# Designing a minibinder for a phage-related protein from Fibrobacteraceae

Target sequence: MEFIFFPDPQSYDPQRGEFKDQTGDVGKEIKDLSKRHRDLYLRVKTFLEVLLKVSDLTPFLRIEQIYKFPKEYEDLYEMRIPKQARGGVFRIYFCMSLRKLNTLILLCAELKHKTKPMKLETAMQKMKQYKELVKQGVMS

Starting binder: SEEEFYDLLKTAVDMGDDLKERLKKNEDPKIKSEVTVSGHKLELERDENGNFVFRVDGEVRAKSKDPNEVYKLMLEYIFKMHNQ

Modelled complex:
Amino acid sequence: MEFIFFPDPQSYDPQRGEFKDQTGDVGKEIKDLSKRHRDLYLRVKTFLEVLLKVSDLTPFLRIEQIYKFPKEYEDLYEMRIPKQARGGVFRIYFCMSLRKLNTLILLCAELKHKTKPMKLETAMQKMKQYKELVKQGVMS
Amino acid sequence: SEEEFYDLLKTAVDMGDDLKERLKKNEDPKIKSEVTVSGHKLELERDENGNFVFRVDGEVRAKSKDPNEVYKLMLEYIFKMHNQ
Repeated sequence: MEFIFFPDPQSYDPQRGEFKDQTGDVGKEIKDLSKRHRDLYLRVKTFLEVLLKVSDLTPFLRIEQIYKFPKEYEDLYEMRIPKQARGGVFRIYFCMSLRKLNTLILLCAELKHKTKPMKLETAMQKMKQYKELVKQGVMS
Repeated sequence: SEEEFYDLLKTAVDMGDDLKERLKKNEDPKIKSEVTVSGHKLELERDENGNFVFRVDGEVRAKSKDPNEVYKLMLEYIFKMHNQ
């Protein structure tokens, strides 16, 4: 899989194993983890590095580490890192690229101790913005 | 089989998440988990030197003092088993 950190199309450097500075909302949230929750940051980095090596999300959907939202949130996904924990779950909201195969559009992220998402509507707004930019030929 | 792979992967992820929770509690230098799944015995333990050691069917398949590195190597091995 590949990542686009919406709205920045070039955000992860696999040769350096690092995220670029100021790579959209998800990149900023991950950078904040590196300062405040180093162990969680390393777990998030580790999971994203595993995803870079797979071509199919089905295993992670099947084990519920990645979740596909139903009906009214069609096309929206979340990944949970760690999958389950009382000490906090980092959630990354994403959709699949409309133009590129095996490419995730990372929309926004949040660290939550509760099961109810707080950034779900923000993720939907960003997905709508992404889809509009694709229609305008500005984004993949 | 696909079902066996999903069961192995789920088990490995759950073992890694449990390790993270136990380390946060600072409760146990003798961390050990053992699960039999899809005909394979999976073990994850912390040894006397602080290494996290992952075994499949008695054989060491990942070892590191960094729990995030061992977690990564565990998942990579499960994918390797499936793709063989």

All structures and binding effects here, however plausible, are computed rather than measured.

## Helix 1 and the target's Ile63 and Lys83

The binder's Lys10 rests against target Ile63, close to target Lys83. Would K10E make binding weaker or stronger? Much stronger, the prediction says. Glu10 keeps the Ile63 contact and forms a salt bridge with Lys83, so attraction probably replaces repulsion. The edit is carried forward.

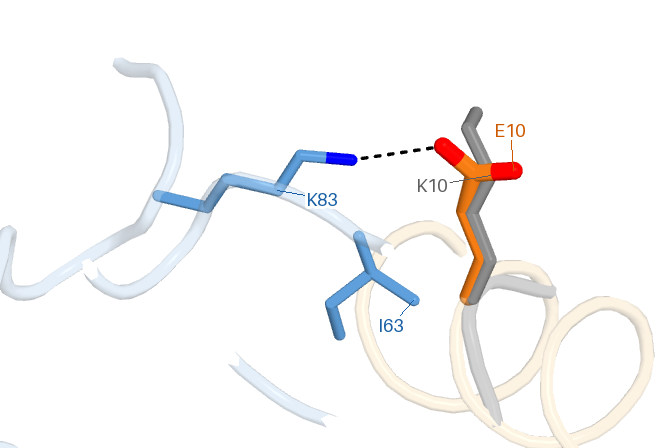
K10E beside target Ile63 and Lys83, with the old side chain gray, the new one orange and the target's residues blue. Throughout, dashed lines are the polar contacts of just the one model drawn; the description keeps to bonds found in a majority of the models.

Binder Tyr6 lies against target Pro59 and Arg62, while Glu10 meets target Ile63 and Lys83. Do Y6F and E10K together increase binding, decrease it or leave it unchanged? Predicted binding decreases sharply, and no reliable bound structure emerges. Restoring the unfavorable lysine could explain this, leaving the value of Tyr6's hydroxyl unknown.

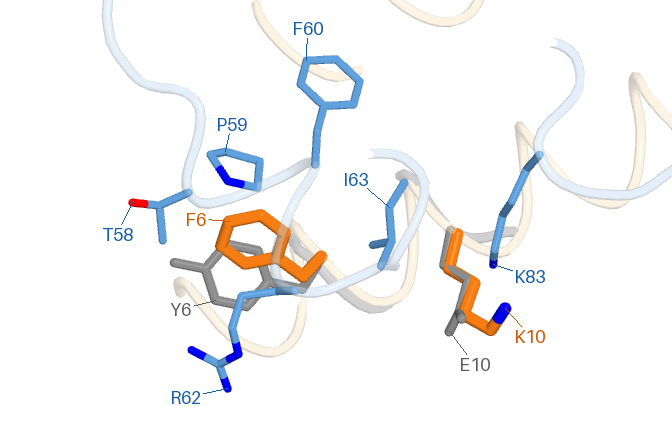
Y6F and E10K laid onto the earlier design's pose, near target Pro59, Arg62, Ile63 and Lys83.

## Helix 1 from the target's Arg43 to its Pro59

Binder Lys20 pairs with target Asp39 and leans on target Arg43. Is K20L a worry for binding? No, it is predicted to enhance it. Leu20 gives up the salt bridge but still touches Arg43, plausibly suiting its hydrocarbon stem without bringing a second positive charge. Leu20 joins the best design so far.

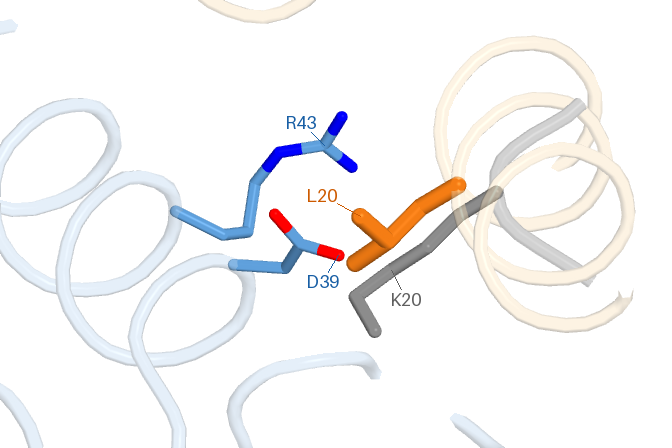
K20L beside target Asp39 and Arg43.

Binder Leu9 nestles against target Pro59, Phe60 and Ile63, and Gly16 makes a backbone hydrogen bond to target Arg43. In what direction, if any, would L9W with G16D move binding? Steeply downward in the prediction, with no dependable placement for the binder. Both edits add bulk at the interface, so either could cause crowding.

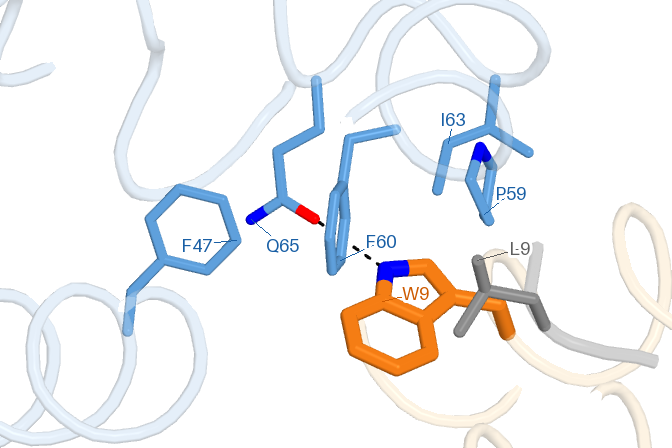
L9W beside target Pro59, Phe60 and Ile63.

Would L9Y alone, replacing the leucine on that same hydrophobic patch, weaken or strengthen binding? Binding is predicted to be far weaker, and the modelled complex is uncertain. A rigid ring with a polar tip probably fits poorly where leucine sits.

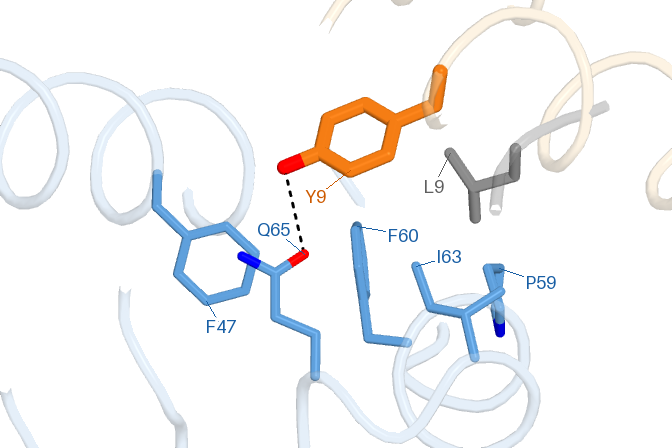
L9Y among target Phe47, Pro59, Phe60 and Ile63.

Binder Tyr6 covers target Pro59 and Arg62, whereas Glu21 only grazes target Ala85, Arg86 and Gly87. How should Y6A with E21I be classed for binding? As a large predicted decrease. Ala6 reaches only Arg62, Ile21 makes no lasting contact, and the binder's Asp14 loses its salt bridge to target Lys83. Uncovering Pro59 may be costly, though neither edit is tested alone.

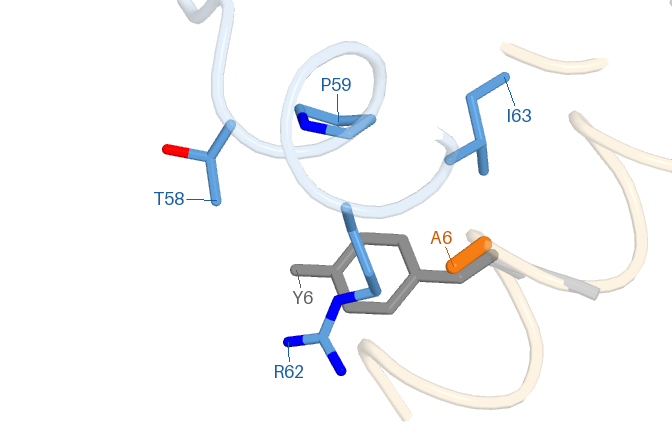
Y6A beside target Pro59 and Arg62.

Binder Leu20 touches target Arg43, and Arg55, on strand 3, has no stable target contact. Is there cause for concern in L20Y with R55K? No, predicted binding stays about level. Tyr20 spreads across target Asp39, Leu40, Arg43 and Pro82, while Lys55 remains uninvolved. The binder's Tyr71 loses target Thr46, perhaps offsetting the added contact. Neither edit is kept.

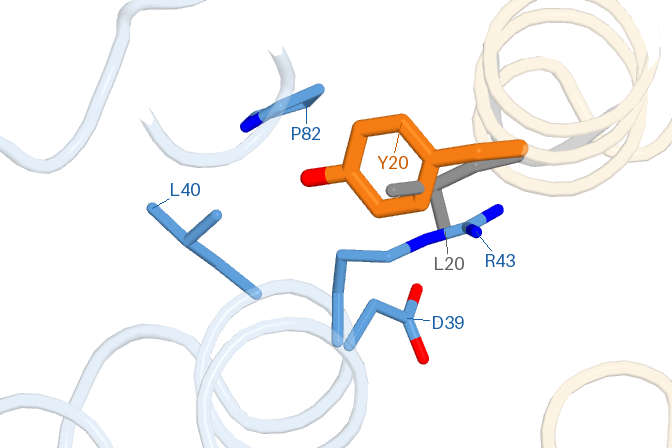
L20Y among target Asp39, Leu40, Arg43 and Pro82.

Binder Asp17 forms a salt bridge with target Arg43, touches Pro82 and hydrogen-bonds to the backbone of Lys83. Which way, if any, would D17W shift binding? Far downward, as modelled. Trp17 lies against target Arg43, Ile81 and Pro82 without those polar bonds. Binder Leu9 also loses target Phe60, and binder Asp14 its salt bridge, suggesting that the ring displaces the helix.

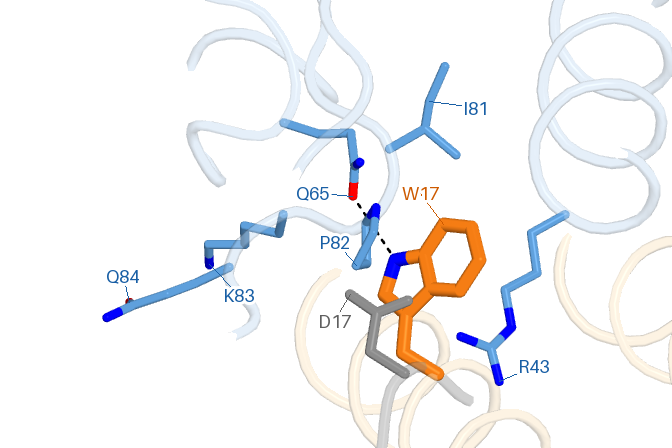
D17W beside target Arg43, Ile81, Pro82 and Lys83.

## The two helices and the target's Leu42 and Arg43

Binder Glu21 skims target residues 85 to 87, and Asn68, on helix 2, touches target Leu42 and hydrogen-bonds to Arg43. Would E21D with N68F bind more weakly or more strongly? More strongly, by the prediction. Asp21 forms a salt bridge with Arg43, and Phe68 lies against Leu42 and Arg43. Charge pairing and nonpolar burial could each contribute, and both edits are carried forward.

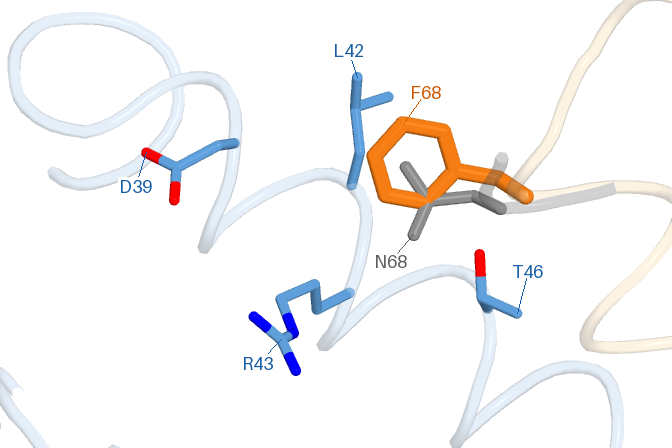
N68F beside target Leu42 and Arg43.

Binder Asp14 makes a salt bridge with target Lys83. Does D14M increase binding, decrease it or leave it unchanged? Predicted binding is essentially unchanged. Met14 finds no consistent partner, and binder Val13 slips off Lys83. The bridge seems dispensable, perhaps because binder Glu10 also pairs with that lysine. Asp14 stays.

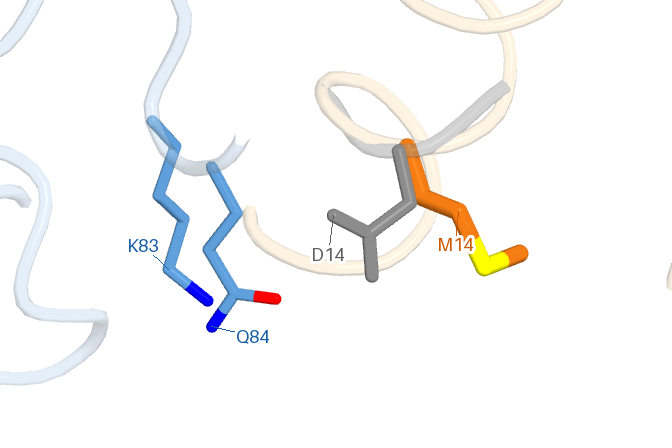
D14M near target Lys83 and Gln84.

Binder Tyr6 contacts target Pro59 and Arg62, and Asp21 pairs with target Arg43. Should Y6H with D21E raise concern? Yes, binding is predicted to worsen. Both new residues keep those partners, but binder Asp17 loses its bonds to Arg43. Histidine may cover proline less well, or the longer glutamate may disturb the arginine; this variant cannot separate the two.

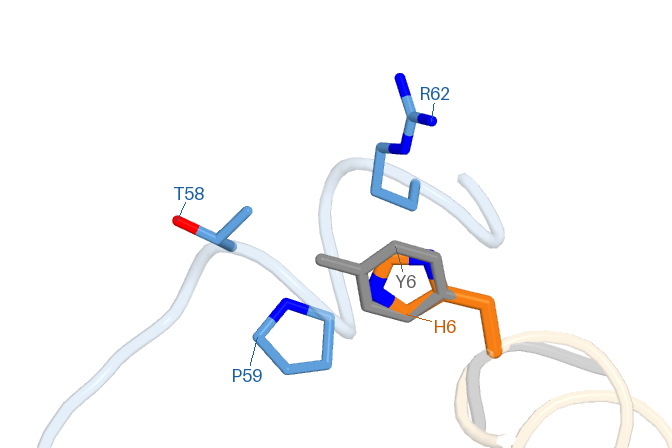
Y6H beside target Pro59 and Arg62.

## The middle of helix 1

Binder Leu9 still sits on target Pro59, Phe60 and Ile63. In what direction, if any, does L9W alone move binding? Sharply downward in the calculation, with no trustworthy bound arrangement. Tryptophan is probably too large here, and could account for the earlier loss without G16D.

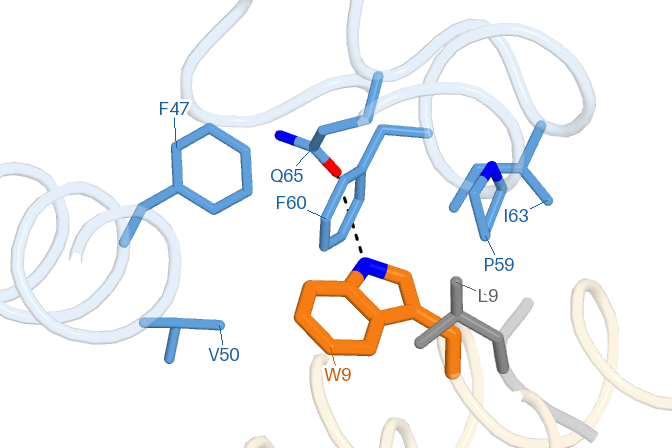
L9W among target Phe47, Pro59, Phe60 and Ile63.

Binder Asp17 holds target Arg43 by a salt bridge and a backbone hydrogen bond, while Lys72 pairs with target Glu49 and touches Val50. Would D17W with K72R bind more weakly or more strongly? Much more weakly, the prediction indicates. Arg72 keeps both partners, while Trp17 meets target Arg43, Ile81 and Pro82, and binder Leu9 again loses target Phe60. Given its earlier result alone, tryptophan is the likelier cause.

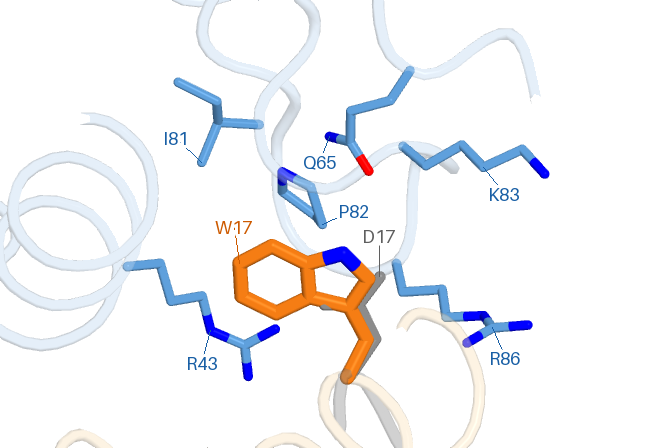
D17W beside target Arg43, Ile81 and Pro82.

How would you class D17F, which replaces the same binder aspartate bonded to target Arg43? It gives a large predicted decrease, and the binder cannot be placed with confidence. Even this smaller ring seems to fit badly.

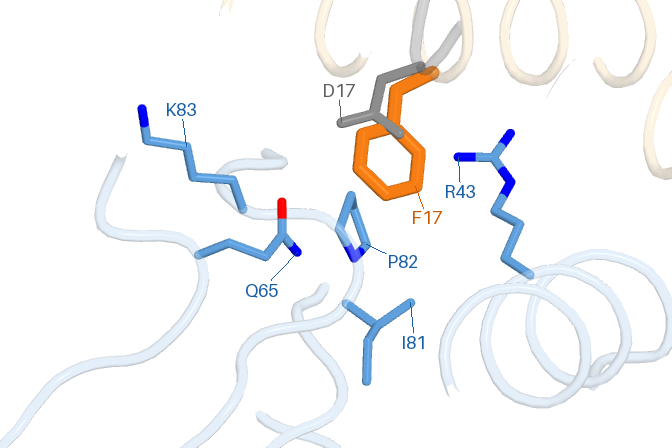
D17F near target Arg43, Pro82 and Lys83.

## Helix 2 and the neighboring face of helix 1

Binder Val53, on strand 3, makes no regular target contact, and Glu76 just brushes target Lys53. Are V53I and E76L together a risk to binding? No, they are predicted to improve it. Ile53 stays off the interface, while Leu76 settles against target Val50 and Lys53. That nonpolar contact is the likelier source, though an internal effect of Ile53 is possible. The gain comes despite binder Asp17 losing its bonds to target Arg43. Both edits enter the best design so far.

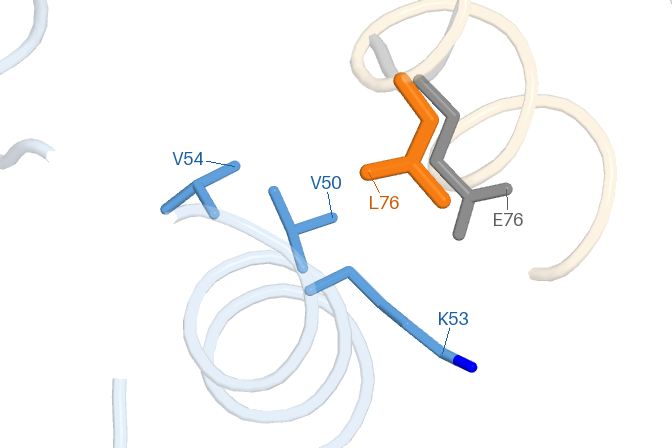
E76L beside target Val50, Lys53 and Val54.

Binder Asp17 now only lightly touches target Arg43, Pro82 and Lys83. Which way, if any, would D17Y push binding? Far downward, by prediction. Tyr17 contacts Arg43 and Pro82 and hydrogen-bonds to target Gln65, but binder Val13 and Asp14 lose their target partners. Since the aspartate was barely engaged, bulk explains the results at this position better than a lost salt bridge does.

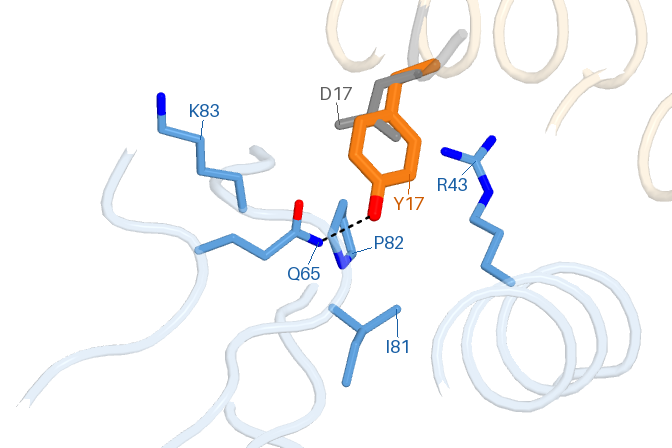
D17Y beside target Arg43, Gln65 and Pro82.

Binder Glu3 pairs with target Arg62, and Phe79 rests on target Val54, Pro59 and Phe60. Would E3D with F79P leave binding weaker or stronger? Much weaker, as computed. Asp3 preserves the salt bridge, but Pro79 has no sustained target contact. Proline is the likelier cause, since it removes a hydrophobic ring and can distort a helix.

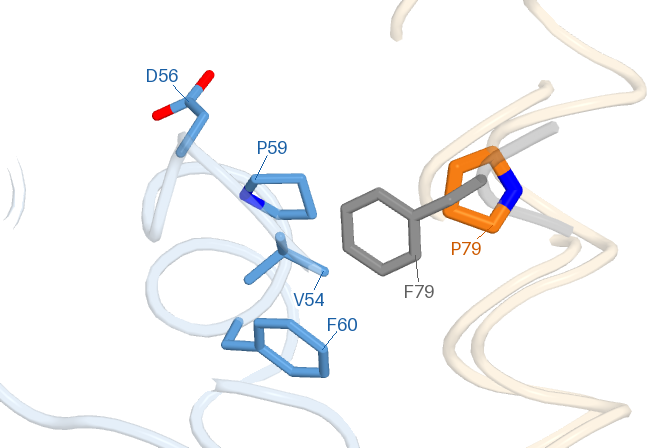
F79P near target Val54, Pro59 and Phe60.

Does L9K, replacing the binder leucine against target Pro59, Phe60 and Ile63, increase binding, decrease it or leave it unchanged? Predicted binding decreases greatly. Lys9 reaches only Pro59, while binder Phe5 loses target Pro59 and binder Phe79 loses target Val54. A charge is probably unwelcome in this nonpolar patch.

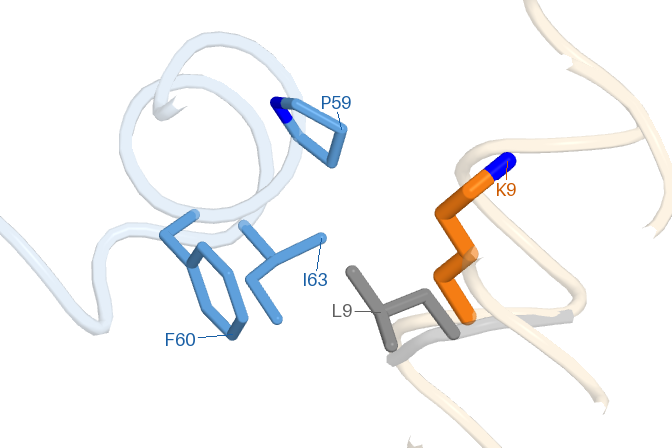
L9K beside target Pro59, Phe60 and Ile63.

## The whole interface

The best design overall carries K10E, K20L, E21D, V53I, N68F and E76L. It has a confidently modelled interface and is predicted to bind far better than the starting binder.

Final binder: SEEEFYDLLETAVDMGDDLLDRLKKNEDPKIKSEVTVSGHKLELERDENGNFIFRVDGEVRAKSKDPFEVYKLMLLYIFKMHNQ

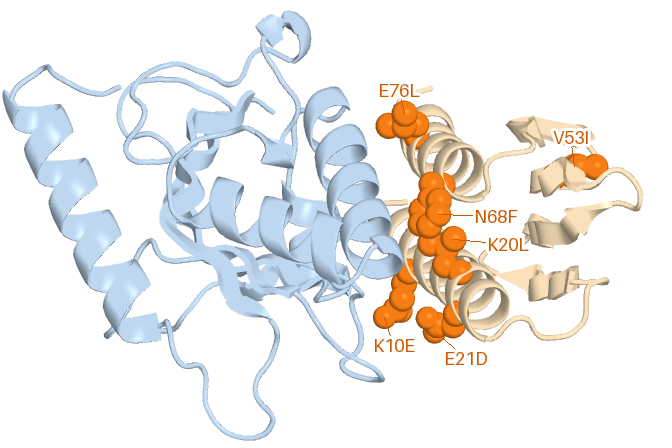
The final complex, with the target pale blue, the binder pale orange and the side chains that differ from the start as orange spheres.

The predictions favor nonpolar cover for the target's Pro59, Phe60 and Ile63, supplied by binder Leu9 with Phe5, Tyr6, Val13 and Phe79 around it. They also favor leucine at binder position 20, against target Arg43. Paired edits suggest phenylalanine at 68 for target Leu42 and Arg43, and leucine at 76 for target Val50 and Lys53.

Around these contacts, the predictions favor complementary charges, most clearly binder Glu10 facing target Lys83. Binder Glu3, Asp21 and Lys72 pair with target Arg62, Arg43 and Glu49, respectively, while the bridge from binder Asp14 appears optional.

They disfavor lysine at binder position 10, large rings or lysine at 9, and aromatic side chains at 17, where the small aspartate fares better. On the less certain evidence of paired edits, it is also best to keep Tyr6 and avoid proline at 79.